# Designing a nanobody against ribosome-binding factor A

The target is ribosome-binding factor A from Thermotogae: MAQYRREMLESEMKKLITQGFSQLKDPRLKDKFIDINMVRLSKDKSYLDVYVSSLDEDIDTIINILNNAKGMFRTLIAKNIKMFKVPEVRFHKDEGIEASIRINKLIEKIEKNEEGK

The starting binder is this nanobody: QVQLVESGGGLVQAGDSLRLSCAASGRTFSDYAMGWFRQALGKEREFVAVISSSGDRTYYTDSVKGRFTISRDNAKNTVYLQMNSLKPEDTAVYYCARLRRGWPVLFSSAVSYDYWGQGTQVTVSS

This is the structural model for those sequences.
Amino acid sequence: MAQYRREMLESEMKKLITQGFSQLKDPRLKDKFIDINMVRLSKDKSYLDVYVSSLDEDIDTIINILNNAKGMFRTLIAKNIKMFKVPEVRFHKDEGIEASIRINKLIEKIEKNEEGK
Amino acid sequence: QVQLVESGGGLVQAGDSLRLSCAASGRTFSDYAMGWFRQALGKEREFVAVISSSGDRTYYTDSVKGRFTISRDNAKNTVYLQMNSLKPEDTAVYYCARLRRGWPVLFSSAVSYDYWGQGTQVTVSS
């Protein structure tokens, strides 16, 4: 029950975060190539962690800009998902193939029934 | 205005390699990132790989990492997909696509691409 509800919320929140990118008008993001690799809602639902890749060499700057806009993303979630506590959004860089491989292996171990996915 | 033409597909056996090419028309090829997508029968088109306009950054979907390599030659207006260690689940029509510019651009989403090739069939038999 709690596992399926959290995964459903993560899917809905990922869609809203994706939609929110079309609302960003920061000139420093113009022509930046960004993608959302995954989102994770914390166990107590206080945080939504969003992992981002970019084709641009200045990914750290992009992450800082996104985190400064976190309020817009939180508002978008609050308007479109009915929940008791709206999570704070936190953006993190995903450092490519090595990080993706490590995250996928960890998710697979967590998703085995022995770790409660 | 822009035409993309894929080539290099075919019927191969599991473990084989293929190299796909995508020739682009027009004078602006070097200004755009390029991607490869694939669509298996009865499934939605899925992201495979993307390469930045200069060629210095690449990204791959998890199922092809370590086996596929995207590259480009801006002098020839061509993008490539080298596919090694092919598996039956790689069977699909492969599409080359040009990533649009704008704010911000989600490179793994098909809606972010403004021009598409007609595709080339890759079939991997077991």

Residues are numbered sequentially along each chain, not by an antibody scheme. At the start, the binder's CDR3 lies across target helix residues T18 and F21, the loop around D31, and the strand at I34 and D35. CDR2 sits near target L55. All structures and effects on binding here are computed predictions, not measurements.

Each candidate is built on, and compared with, the best design so far, called the template. Mutations are always in the binder.

## CDR3 at the hydrophobic patch

The first mutation is P104L, where the proline touches target F21. Predicted binding is much stronger, and this becomes the template. Leucine keeps F21, reaches target L29, I34 and L66, and forms a backbone hydrogen bond with L29. It probably helps by filling more of the hydrophobic patch and supplying the backbone NH that proline lacks.

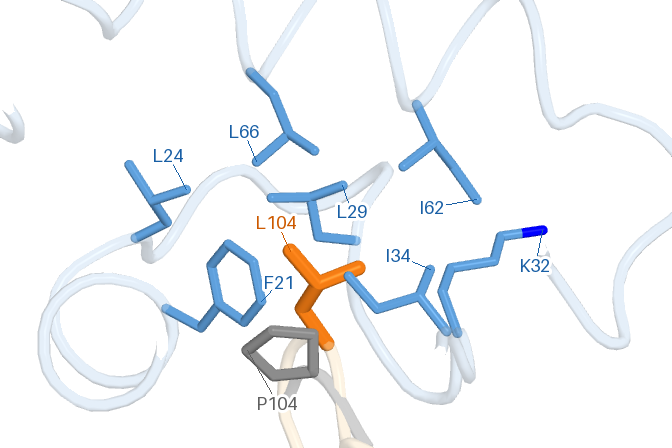
P104L beside target F21, L29, I34 and L66, with the old side chain gray, the new one orange and target residues blue. Here and below, any dashes link polar atoms that lie close in one sampled model; some don't hold up in repeat predictions, and the text doesn't count them.

L106V shortens a leucine lying against target T18, F21, I34 and D35. Computed binding is about the same, and the template stays. Valine retains only F21, so a smaller hydrophobic side chain seems adequate here.

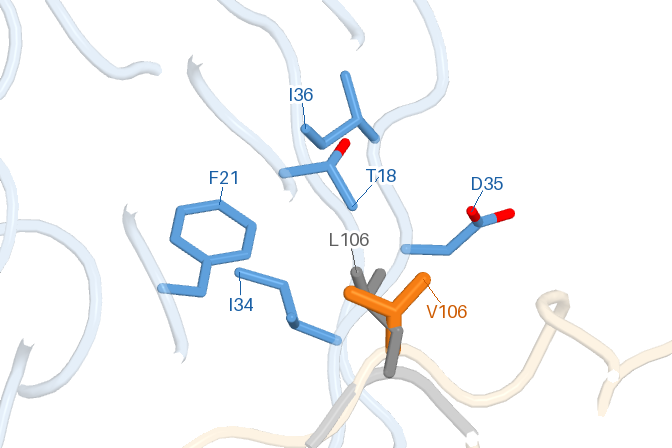
L106V with target T18, F21 and I34.

## Around target F33 and L55

The next candidate combines V50I and V105P. V50 touches target L55, while V105 rests on target F33 and makes backbone hydrogen bonds with K32 and I34. The pair is predicted to destabilize the complex greatly. Isoleucine still meets L55, but proline loses the bond to K32, and binder L104 switches its backbone bond from L29 to K32. Disturbed backbone pairing is a plausible cause, though the two mutations cannot be separated.

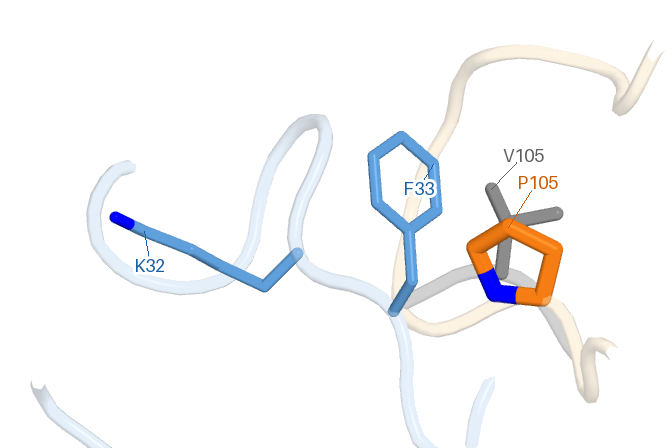
V105P with target K32 and F33.

V50Y puts an aromatic ring in place of the valine touching target L55. This is expected to be a much weaker binder. The model cannot place it reliably, so crowding by the ring is only a guess.

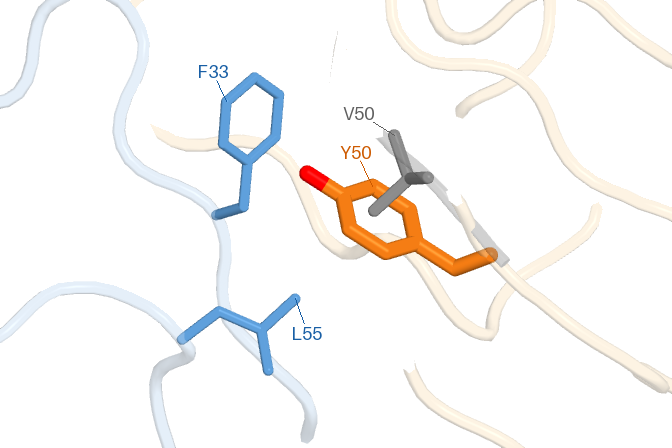
V50Y with target F33 and L55.

F107L replaces a ring that contacts target F33, I34, D35, S54 and L55, at a position whose backbone bonds to I34. Computed binding drops sharply. Leucine keeps all of this except S54, and binder Y59 gains a hydrogen bond to D35. The broad, flat ring presumably fills this space better.

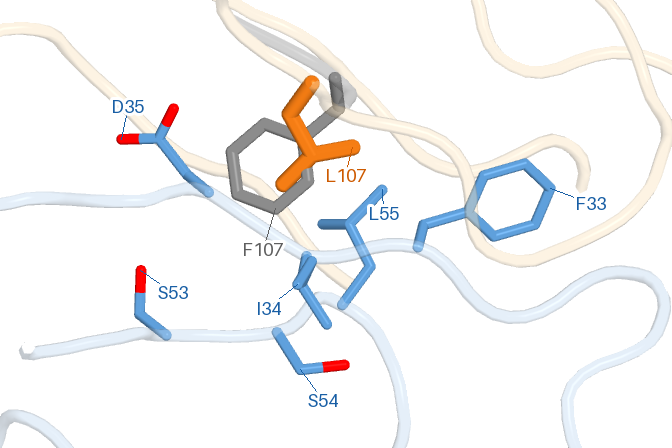
F107L among target F33, I34, D35, S54 and L55.

## CDR3 along the target loop and helix

G102H adds a side chain to a glycine whose backbone hydrogen-bonds to target D31. Predicted binding is far weaker. The D31 bonds survive, but neighboring W103 loses its hydrogen bond to the target D26 backbone and its contact with L29. The loop may need glycine's small size or unusual backbone angles.

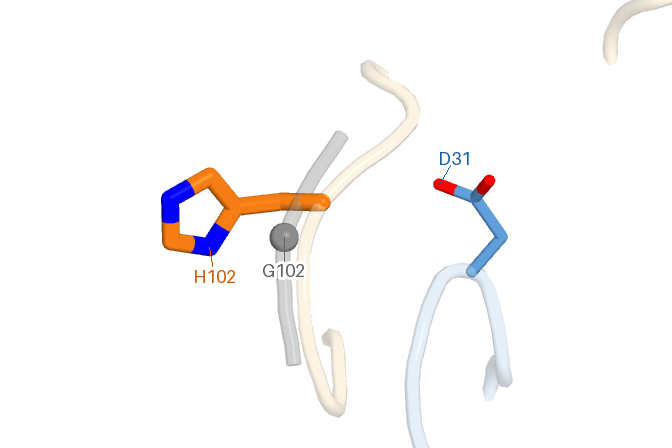
G102H next to target D31.

L106G removes the side chain covering target T18, F21, I34 and D35. Computed binding goes down. Glycine only grazes I34. Since valine is tolerated, the likely requirement is some hydrophobic cover for this patch.

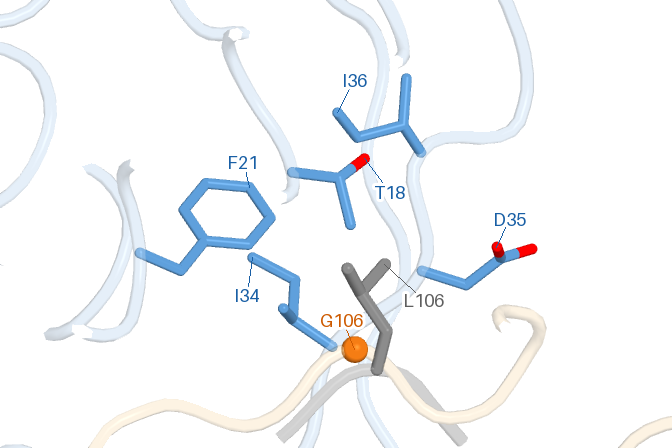
L106G with target T18, F21 and I34.

In W103K, the outgoing tryptophan lies against target K25, L29 and K30 and hydrogen-bonds to the D26 backbone. The result is expected to be a weaker binder. Lysine barely reaches L29, D31 and K32, and binder G102 loses its bond to the D31 backbone. A positive charge may sit poorly in this lysine-rich loop.

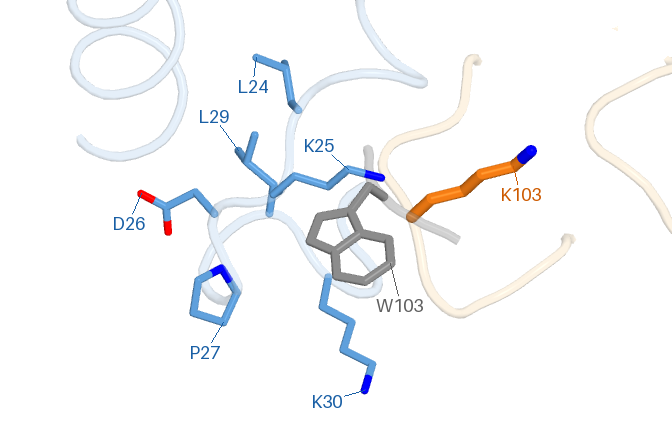
W103K beside target K25, D26, L29 and K30.

W103E with L106V changes that same tryptophan, along with the leucine on target T18, F21, I34 and D35. Together they are predicted to destabilize the complex. Glutamate touches target L24, K25 and L29 and forms a backbone bond with K30, while valine meets T18, F21, I34 and I36. L106V alone is neutral, which points to W103E or the combination.

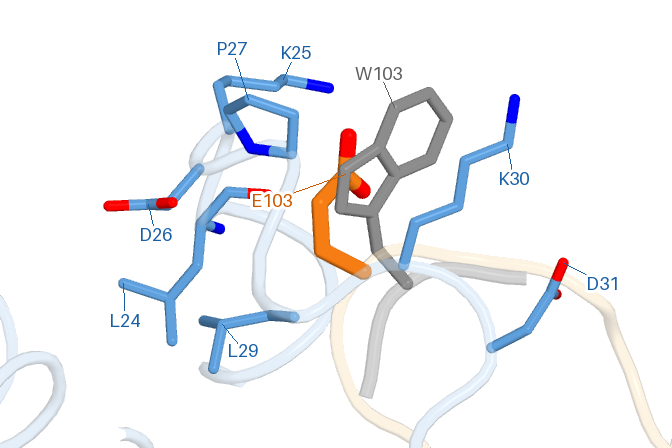
W103E beside target L24, K25, L29 and K30.

## CDR2 and the interface rim

Y59L replaces a tyrosine that hydrogen-bonds to target N37 and touches S53. Predicted binding is weaker. Leucine contacts target L55 instead, and binder F107 loses its own contact there. Tyrosine's reach and hydroxyl probably suit this partly polar surface better.

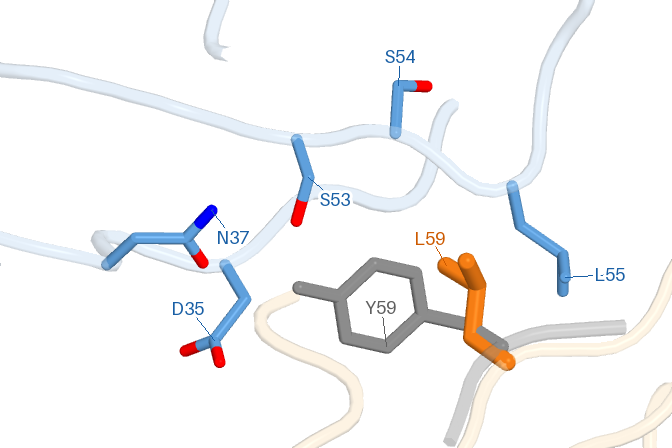
Y59L with target N37, S53 and L55.

S52K and S109R arrive together. S52 only brushes target L55, and S109 has no consistent target contact. Computed binding goes up, and both mutations join the template. K52 forms a salt bridge with target D56, and R109 reaches target T18. Longer side chains seem to find partners the serines cannot, though neither mutation can be credited alone.

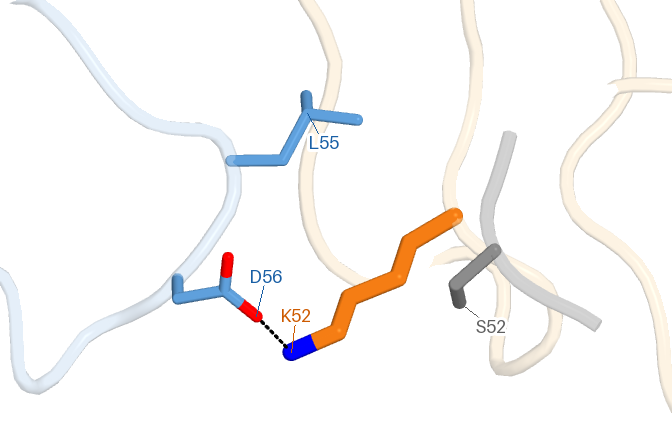
S52K with target L55 and D56.

V50F enlarges the valine beside target L55. It is predicted to destabilize the complex severely. The ring touches target F33 as well as L55, but binder G102 loses a hydrogen bond to D31. Taken with V50Y, this suggests too little room for an aromatic side chain.

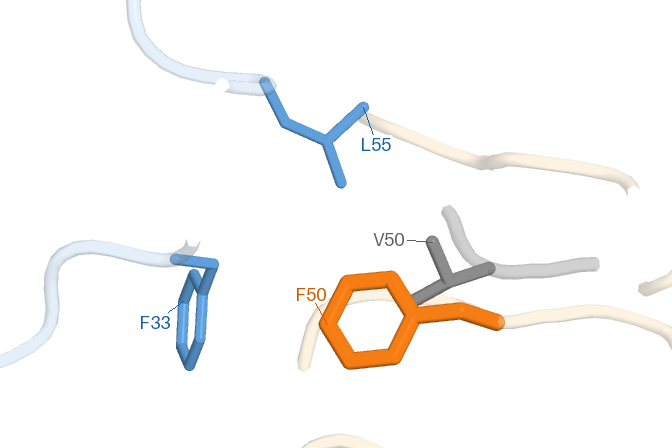
V50F with target F33 and L55.

## CDR3 around target D31 and I34

The next candidate pairs R101N with W103Y. R101 forms a salt bridge with target D31, while W103 now touches K25 and D26 and bonds to the D26 backbone. Predicted binding is essentially unchanged, so the template stays. Asparagine touches D31 without the salt bridge, and tyrosine covers K25, D26, L29 and K30. Either both positions are tolerant or the effects cancel.

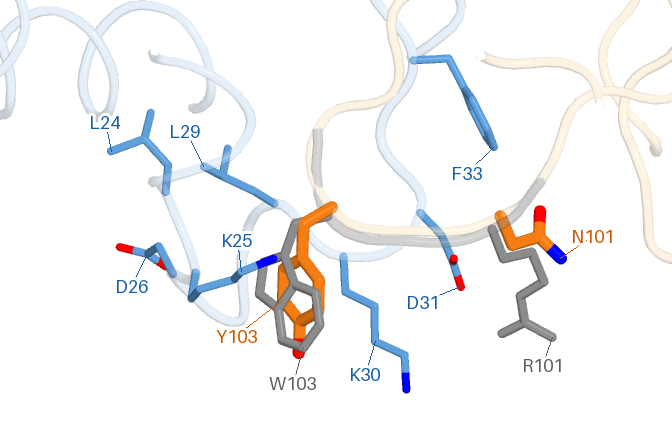
W103Y and R101N with target K25, D26, L29, K30 and D31.

R101Y with L106F changes the arginine paired with target D31 and the leucine on T18, F21 and I34. This candidate is expected to be a weaker binder. Tyrosine touches D31 and F33, and phenylalanine keeps leucine's partners. The salt bridges from binder positions 101 and 52 both disappear. The added bulk may shift the interface, but either ring could be responsible.

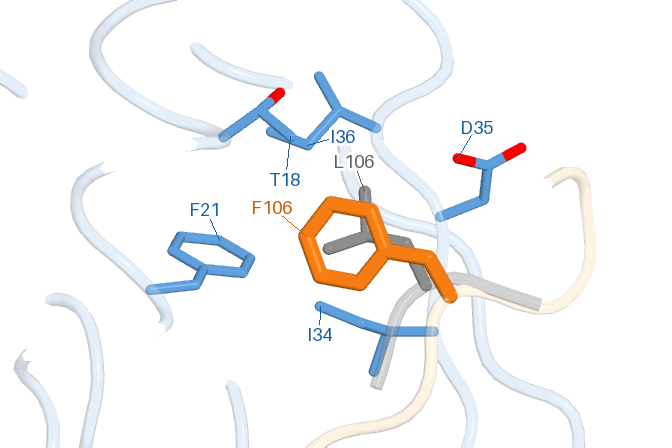
L106F with target T18, F21 and I34.

F107L is tried on the current template, where the ring again contacts target F33, I34, D35, S54 and L55. Computed binding falls steeply. As before, the S54 contact goes and binder Y59 picks up D35. The repeat supports a need for the ring's size and shape.

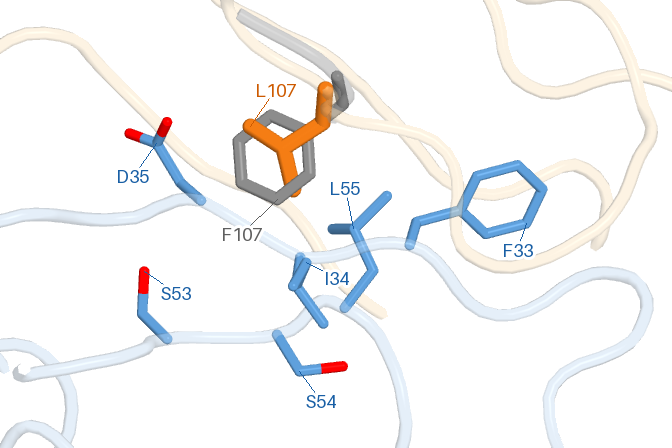
F107L among target F33, I34, D35, S54 and L55.

G102R places a positive charge where the glycine backbone bonds to target D31. Predicted binding is much weaker. Arginine keeps the bond to the D31 backbone, loses the other hydrogen bond to that residue, and gains no salt bridge. As with histidine, the likely trouble is having a side chain here at all.

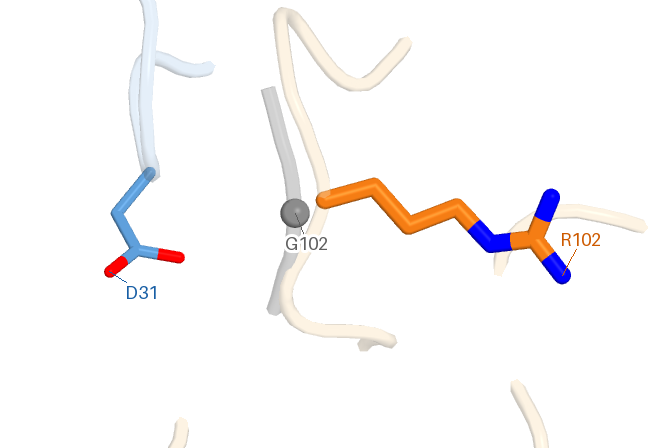
G102R next to target D31.

W103E now comes alone, replacing the tryptophan on target K25 and D26. Computed binding hardly moves, and the template is kept. Glutamate makes only glancing contacts along the target loop, so the ring appears dispensable in this template. The earlier loss with L106V may depend on that pairing or on the older template.

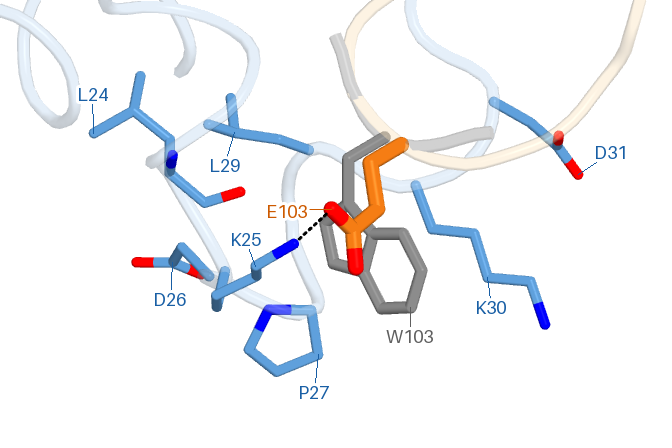
W103E beside target L24, K25, L29, K30, D31 and K32.

V105G strips the side chain from a residue that touches target F33 and makes backbone bonds with K32 and I34. It is predicted to stabilize the complex and is carried forward. Both backbone bonds remain, and binder R100 and S112 now contact F33. Binder K52 gives up its salt bridge with target D56 and touches L55. Removing the valine may let the loop settle more closely around F33.

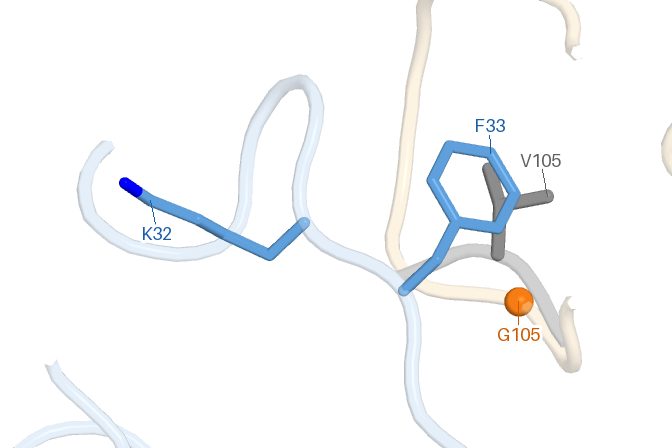
V105G with target K32 and F33.

## The resulting design

The best design carries S52K, P104L, V105G and S109R. It is expected to be a much stronger binder than the starting nanobody, and its interface is modelled with confidence.

Its sequence is: QVQLVESGGGLVQAGDSLRLSCAASGRTFSDYAMGWFRQALGKEREFVAVIKSSGDRTYYTDSVKGRFTISRDNAKNTVYLQMNSLKPEDTAVYYCARLRRGWLGLFSRAVSYDYWGQGTQVTVSS

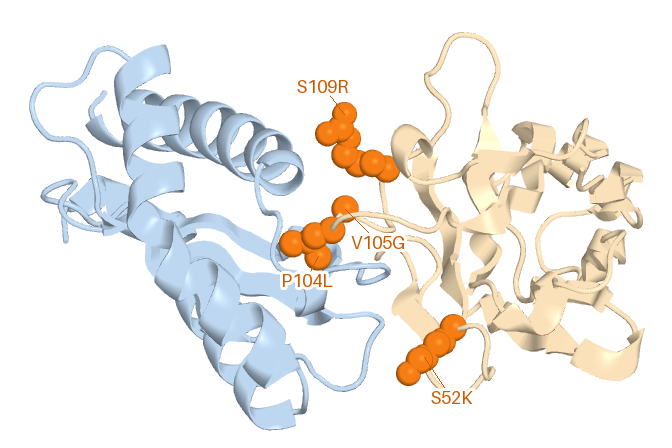
The final complex, with the target pale blue, the binder pale orange and side chains that differ from the start as orange spheres.

## What this target wants from a binder

The predictions favor a CDR3 that pairs its backbone with target D31, K32 and I34 while covering the nearby hydrophobic surface. That means leucine at binder position 104 against target F21, L29 and I34, leucine or valine at 106 against F21, and phenylalanine at 107 between target F33 and L55. Glycine is preferred at 102 and 105, where the backbone does the bonding.

In CDR2, the predictions favor a small hydrophobic residue at 50 and tyrosine at 59. K52 and R109 help as a pair, although neither the salt bridge from K52 nor the T18 contact from R109 appears in the final model. Position 103 is more forgiving, accepting glutamate, or tyrosine alongside R101N, once K52 and R109 are present.

The changes to avoid, by these predictions, are aromatic rings at 50, bulky side chains at 102, lysine at 103, glycine at 106, and leucine at 59 or 107. Proline at 105 and the pairing of R101Y with L106F also look unfavorable, though those mutations are never tested singly.